# Fitting a minibinder to a bacterial heavy-metal-binding protein

The surface this binder covers is mostly a stretch of β-strands, where tyrosines and greasy side chains lie among charged ones, with loops along the border. It belongs to a heavy-metal-binding protein from *Flavobacterium croceum*, and the sequence used may be just one domain. All structures here are models, and every effect on binding is a prediction drawn from them.

The target: MSFKKLFSICILASLISCLGYSPTPYFTRLAEEQKCDNPPTQVDLYFEGEPTNFSYTKIGIIEVKGGYTDKDDVVINSMKQEAIKRCCNAIIGIKKMYSTEQMGILFDSKNQEKYQAVVYYGIAVQKK

The starting binder: MSEEERKIGEILEDLKSFVEKGDLSKEEAKEVREAYQKIVQTDDYISFLATVVSIFKALEKIEKQ

Predicted complex (target, then binder):
Amino acid sequence: MSFKKLFSICILASLISCLGYSPTPYFTRLAEEQKCDNPPTQVDLYFEGEPTNFSYTKIGIIEVKGGYTDKDDVVINSMKQEAIKRCCNAIIGIKKMYSTEQMGILFDSKNQEKYQAVVYYGIAVQKK
Amino acid sequence: MSEEERKIGEILEDLKSFVEKGDLSKEEAKEVREAYQKIVQTDDYISFLATVVSIFKALEKIEKQ
């Protein structure tokens, strides 16, 4: 594969992310940052109203906004990846919402389409 | 929704409006964020995560100007 082809793929991927075609995570840190030498291999999910029968430490709050065509499973997977990055093995209080977002048209910054994005919120925690 | 929970939501929306008006300096926004972060760490605002996150975003925007 040529350098030009690889470079073009990288540029295109960056532009697609800017246009709202992929999930957009946002992390609000609540605990001091700690080195994550052994990230978890799975993340347990607990939705709002589900009992949590374990002690935990709050690490932060995750928000993930879905892109134009993203369904729940894609958005939830992004949420799990954000938790893993922050050394969290569970997310609690998970709540689904919708937000009106804008999708840019490539090379036409003056025309944007509105869409209803799936948005998930949750608290990333470390089980004790 | 309980009366106490409803009042908490109203207080958070008032705080959001206060922060979003943009009257805070960078230094004031940092102080507010640090105090707010400690409160969110110790209290249970699980029902209002969207509002909580939006307040953090607004403060971050001011701090990065």

The 65-residue binder meets the target with its second and third helices and the loop between them. Each step mutates the parent, meaning the best design so far, and is compared with it.

## The two contact helices

Step 1 puts leucine in place of Ala50 and lysine in place of Glu60, and is predicted to impair binding severely. In the parent, Ala50 rests against the target's Met97 and Tyr121, while Glu60 hydrogen-bonds to the target's Tyr26. The variant cannot be placed reliably, so its contacts are unknown. Added bulk or the reversed charge could be responsible, and the starting design remains the parent.

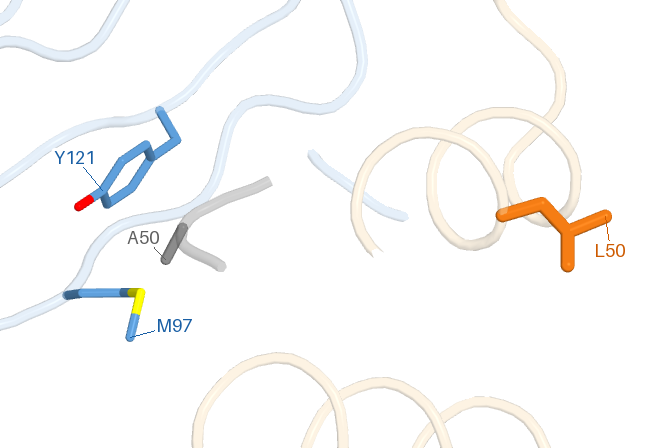
Leucine in place of Ala50, overlaid on the parent's pose near the target's Met97 and Tyr121, with the old side chain gray, the new one orange and target residues blue. Here and below, any dashes link polar atoms that lie close in one sampled model; the text counts only contacts that most of the models share.

Step 2, with phenylalanine in place of Val40 and tryptophan in place of Glu60, scores far below the parent and is dropped. Val40 touches the target's Leu30, and its backbone hydrogen-bonds to the target's Lys58. Again no trustworthy pose emerges. A ring might crowd that spot, and tryptophan lacks the carboxylate that accepts a hydrogen bond from the target's Tyr26.

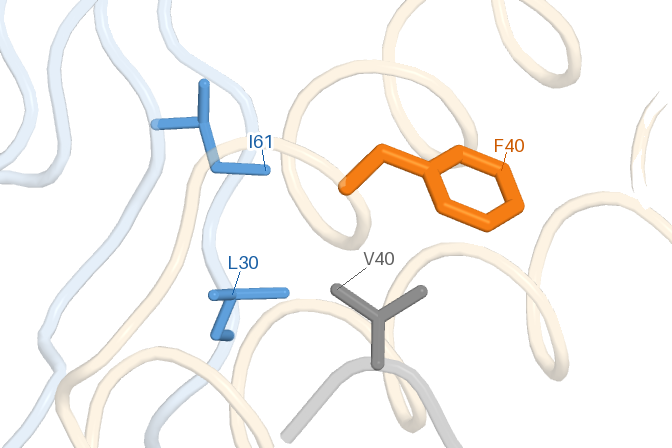
Phenylalanine in place of Val40, overlaid on the parent's pose near the target's Leu30 and Ile61.

Step 3 brings glutamate in place of Gln41 and aspartate in place of Ser47. Predicted binding is about unchanged, and the parent stays. Position 41 trades contact with the target's Leu30 for a backbone hydrogen bond to the target's Lys58. Ser47 only grazes the target, whereas aspartate sets a negative charge near the target's Glu48. The effects may cancel, or may simply be small.

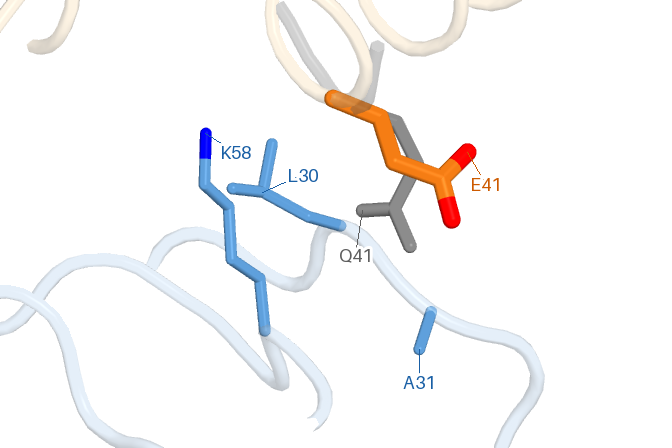
Glutamate in place of Gln41, with the target's Leu30, Ala31 and Lys58.

In step 4, glutamine in place of Glu28 and aspartate in place of Glu60 are expected to enhance affinity, giving a new parent. Position 28 has no consistent contact with the target in either form. Asp60 keeps the hydrogen bond to the target's Tyr26 but no longer lies against that residue, and the binder's Val53 loses touch with the target's Ile61. These losses do not explain the gain, though a shorter acid evidently can reach the tyrosine.

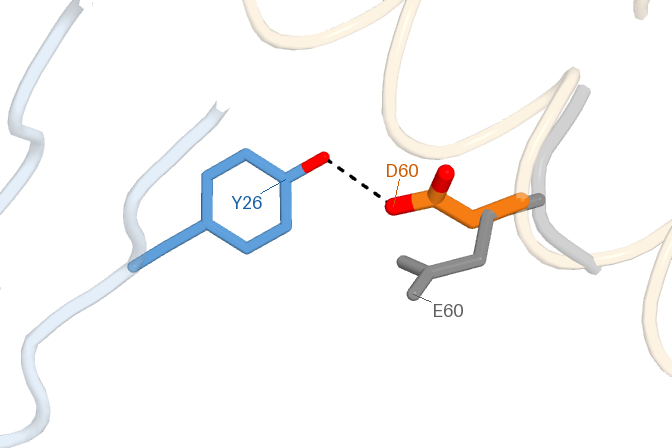
Aspartate in place of Glu60, beside the target's Tyr26.

Step 5 tries isoleucine in place of Gln41 and leucine in place of Ala50, and is predicted to weaken binding sharply. In this parent, Gln41 hydrogen-bonds to the backbone of the target's Leu30, which an isoleucine side chain cannot do. Leucine also adds bulk by the target's Met97 and Tyr121. The variant has no dependable pose to tell these apart, and it is set aside.

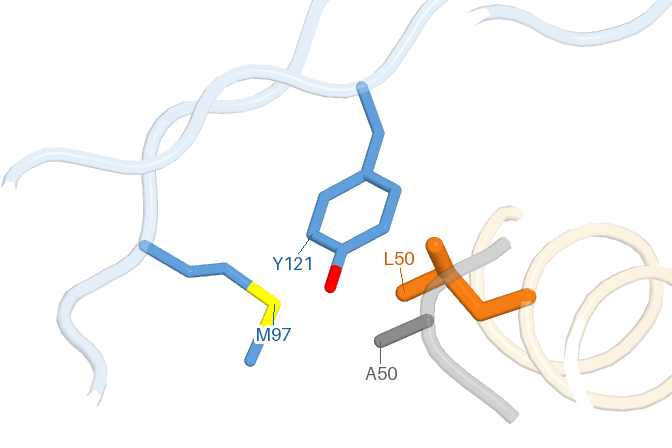
Leucine in place of Ala50, overlaid on the parent's pose by the target's Met97 and Tyr121.

With alanine in place of Val53 and arginine in place of Lys57, step 6 scores far below the parent and is discarded. Val53 nestles among the target's Tyr26, Glu63 and Tyr121. Lys57 lies along that same Tyr26 and forms a salt bridge with the target's Glu63, despite the target's positive Lys65 nearby. The variant's placement is uncertain, but alanine may leave a gap, and arginine keeps the charge in a bulkier shape.

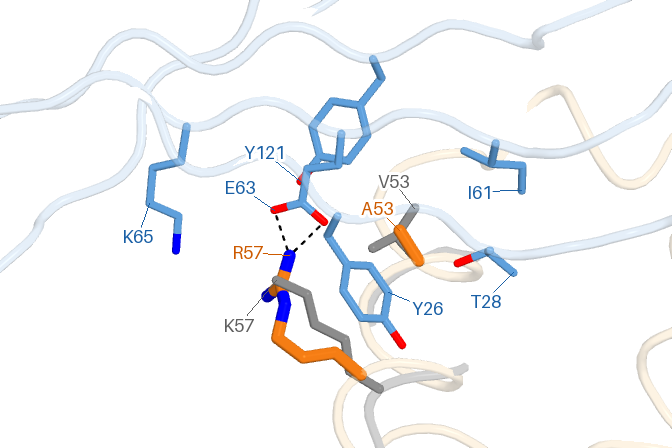
Alanine in place of Val53 and arginine in place of Lys57, with the target's Tyr26, Thr28, Ile61, Glu63, Lys65 and Tyr121.

## The connecting loop and its flanks

Step 7 combines aspartate in place of Ser47 with alanine in place of Leu49. It is expected to reduce affinity, so the parent stands. Leu49 spans the target's Ile61, Tyr121, Gly122 and Ile123, while alanine reaches only the tyrosine. Position 47 swaps a hydrogen bond with the target's Glu48 for a nearby like charge. The binder's Tyr45 gains contact with the target's Leu30 and Ile61, apparently without making up the loss. Since Asp47 was tolerated in step 3, albeit in another background, the shortened leucine is the likelier cause.

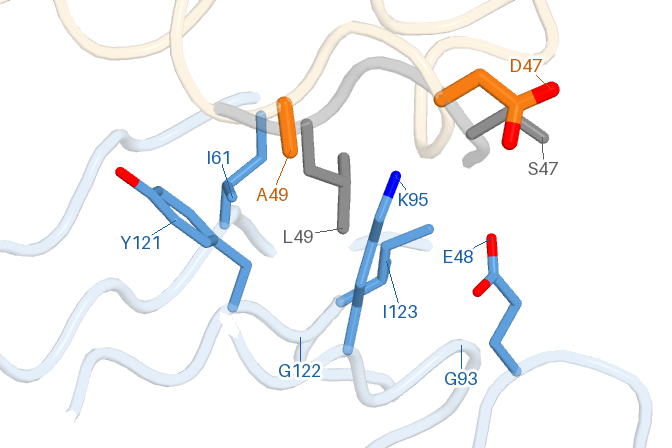
Aspartate in place of Ser47 and alanine in place of Leu49, with the target's Glu48, Ile61, Gly93, Lys95 and Tyr121 to Ile123.

Step 8, leucine in place of Tyr36 and asparagine in place of Lys64, is predicted to improve binding and becomes the parent. Neither position holds a lasting contact with the target, before or after. Elsewhere, the target's Leu30 gains the binder's Gln37 as a neighbor and loses the binder's Phe56. The helices may settle differently, but the contacts offer no clear explanation.

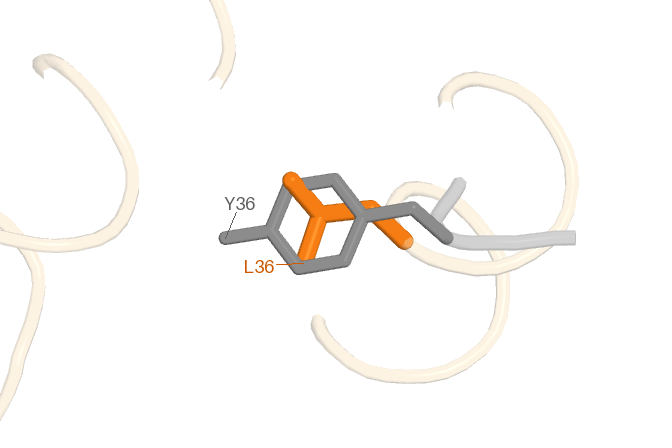
Leucine in place of Tyr36, with no target residue close enough to draw.

Alanine in place of Ile46 and proline in place of Ser47 make up step 9, which scores level with the parent and is not kept. Ile46 sits against the target's Gly93 and Ile123, which alanine merely brushes. Proline preserves the backbone hydrogen bond from position 47 to the target's Lys95. Either the isoleucine contributes little or a stiffer loop compensates for its loss.

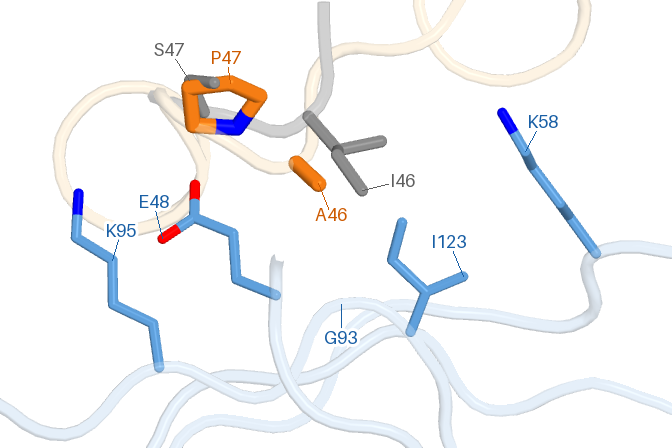
Alanine in place of Ile46 and proline in place of Ser47, with the target's Glu48, Lys58, Gly93, Lys95 and Ile123.

## Across the target's strands

Step 10 uses methionine in place of Arg33 and glycine in place of Val53. Expected affinity falls steeply, and the parent is retained. Arg33 only skims the target's Thr28, whereas Val53 is well engaged with the target's Tyr26, Glu63 and Tyr121. No convincing pose forms. Glycine removes that side chain and tends to loosen helices, so with step 6 in mind it is the main suspect, though neither step isolates position 53.

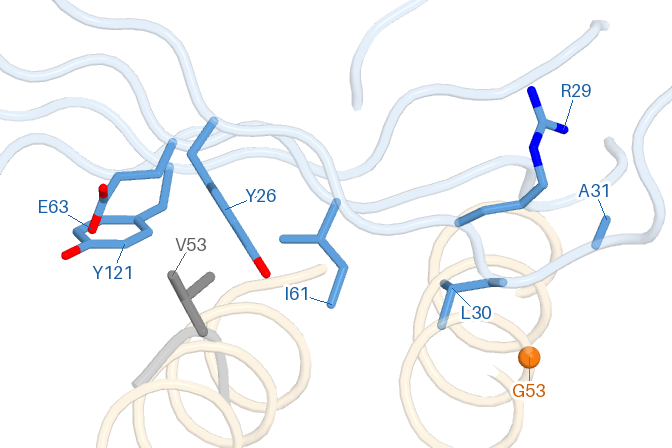
Glycine in place of Val53, overlaid on the parent's pose among target residues including Tyr26, Ile61, Glu63 and Tyr121.

For step 11, asparagine goes in place of both Gln41 and Asp43. The pair is predicted to impair binding greatly and is left behind. Asp43 has only a glancing contact with the target's Lys58, but Gln41 hydrogen-bonds to the backbone of the target's Leu30. Asparagine offers the same amide on a shorter arm and may fall short, an inference the variant's unreliable pose cannot confirm.

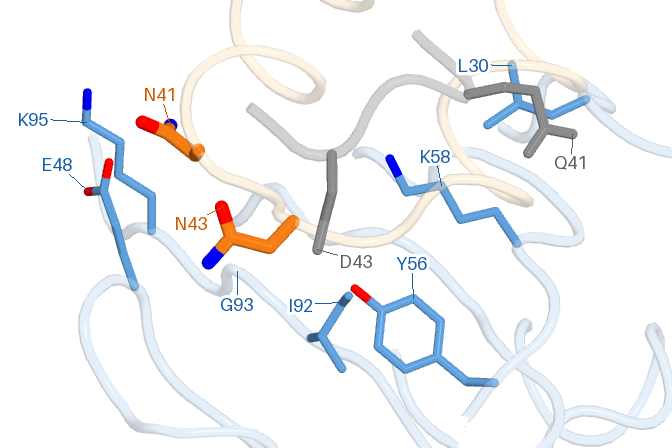
Asparagine in place of Gln41 and Asp43, overlaid on the parent's pose near target residues including Leu30, Glu48 and Lys58.

Step 12 introduces glutamate in place of Asp43 and tryptophan in place of Asp60. It scores far below the parent, which stays. The first mutation lengthens an acid at the fringe of the target's Lys58, and the second removes the acid bonded to the target's Tyr26. As in step 2, a design carrying Trp60 finds no settled pose, which casts suspicion on the tryptophan without proving it responsible.

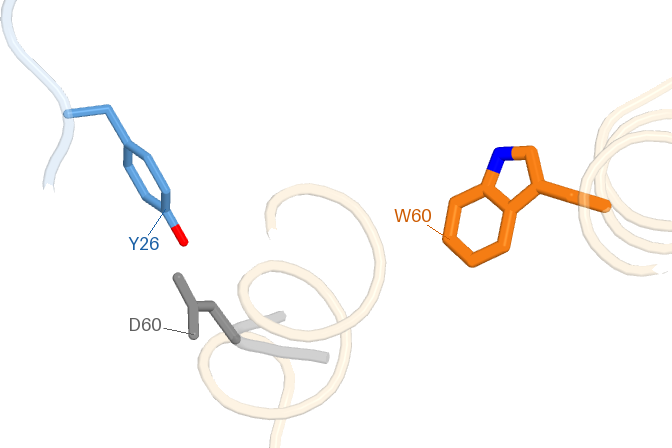
Tryptophan in place of Asp60, overlaid on the parent's pose beside the target's Tyr26.

Proline in place of Leu49 and leucine in place of Ala50, in step 13, are predicted to weaken binding and are not adopted. Proline touches the target's Lys95 and Tyr121 but gives up the target's Ile61, Gly122 and Ile123, echoing step 7. Leu50 keeps alanine's contacts with the target's Met97 and Tyr121. Leucine can therefore be accommodated, at least beside proline, so steps 1 and 5 cannot simply be put down to a clash.

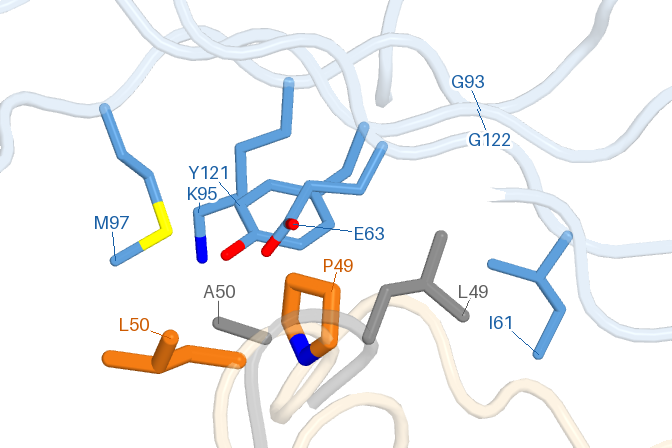
Proline in place of Leu49 and leucine in place of Ala50, with target residues including Ile61, Lys95, Met97 and Tyr121.

## The rim near Leu30 and Lys58 of the target

Step 14 places tyrosine in place of Asp43 and leucine in place of Val52. It scores above the parent and replaces it. Position 43 goes from a faint contact with the target's Lys58 to a hydrogen bond made through the binder's backbone, not the new ring. Leu52 settles against the target's Ile61, which the shorter valine hardly reaches. Either change could account for the gain.

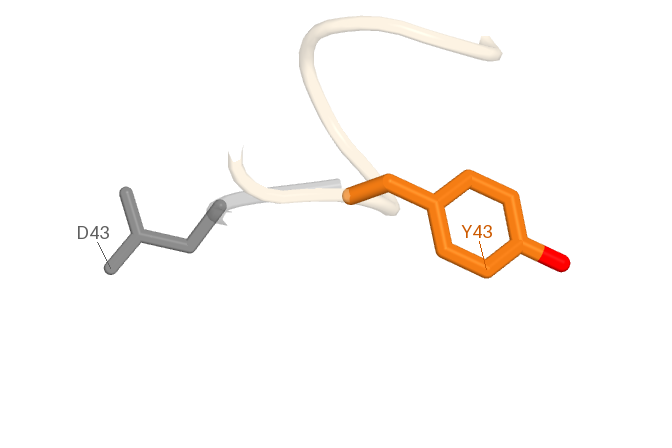
Tyrosine in place of Asp43, with the old binder overlaid on the new pose and no target residue close enough to draw.

In step 15, glutamine in place of Glu20 and leucine in place of Ile39 are predicted to strengthen binding, and both carry forward. Neither position engages the target consistently in either design, though the binder's Ile46 gains contact with the target's Glu48. Leucine generally suits a helix better than isoleucine, so the benefit may be indirect, but the contacts leave the cause open.

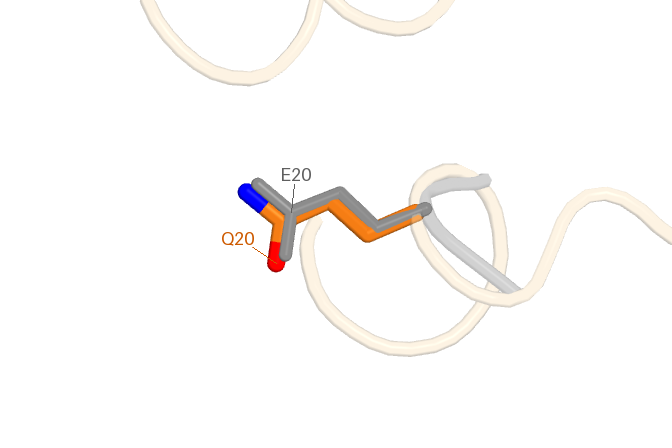
Glutamine in place of Glu20, with no target residue close enough to draw.

Step 16, isoleucine in place of Val40 and methionine in place of Tyr45, is expected to enhance affinity, and both mutations are kept. Ile40 retains the contact with the target's Leu30 and the backbone hydrogen bond to the target's Lys58. Position 45 has no persistent contact either way. The binder's Gln41 stops leaning on that Leu30, and the binder's Leu52 leaves the target's Ile61. A slightly larger branched side chain may fit better at position 40, though the contacts do not show why the pair helps.

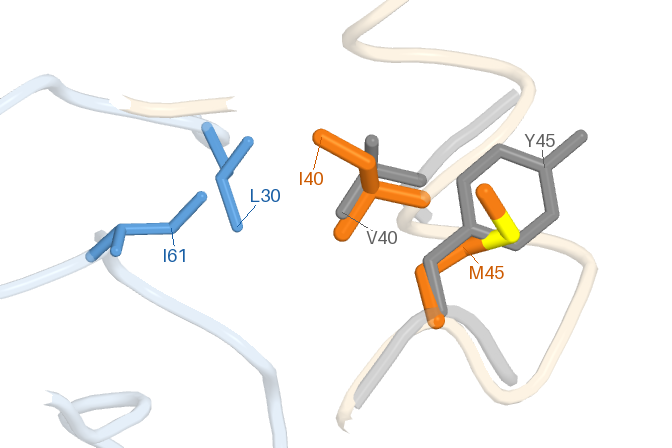
Isoleucine in place of Val40 and methionine in place of Tyr45, with the target's Leu30 and Ile61.

## What this target wants

The best design carries the mutations of steps 4, 8, 14, 15 and 16. It scores far above the start, and its interface is modeled with confidence.

Its sequence: MSEEERKIGEILEDLKSFVQKGDLSKEQAKEVREALQKLIQTYDMISFLATLVSIFKALDKIENQ

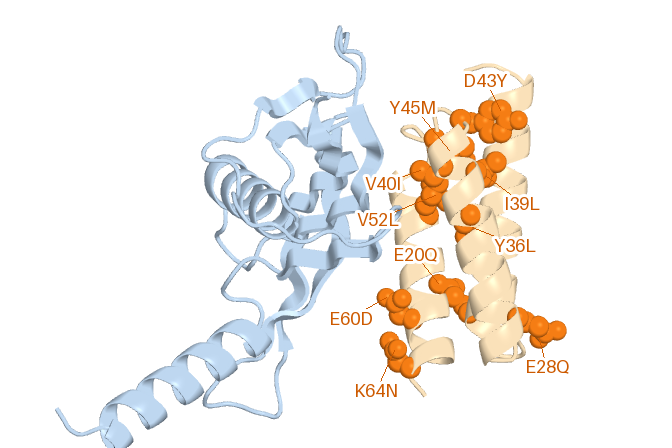
The whole final complex, with the target pale blue, the binder pale orange and side chains that differ from the start as orange spheres.

Because every step changes two residues, these preferences are inferences. On the binder's third helix, the predictions favor a closely fitting hydrophobic core: Leu49 across the target's Ile61 and Tyr121 to Ile123, Ala50 by the target's Met97, and Val53 between the target's Tyr26 and Tyr121. The best design also keeps Phe56 against the target's Thr28 and Lys57 paired with the target's Glu63, and uses a short acid at position 60 to hydrogen-bond to the target's Tyr26.

On the second helix, the predictions favor a branched aliphatic residue at position 40 against the target's Leu30, and a polar side chain of glutamine's length at 41. In the final model, the binder's Gln37 and Gln41 bond to the target's backbone, the binder's Arg33 bonds to the target's Thr28, and the binder's backbone at 40 and 43 bonds to the target's Lys58. Binder positions 46 and 47 appear more forgiving, and changes away from the contact surface can also improve predicted binding.

The predictions disfavor designs that shrink the binder's Leu49 or Val53, or that carry leucine at 50, lysine or tryptophan at 60, phenylalanine at 40, or isoleucine or asparagine at 41.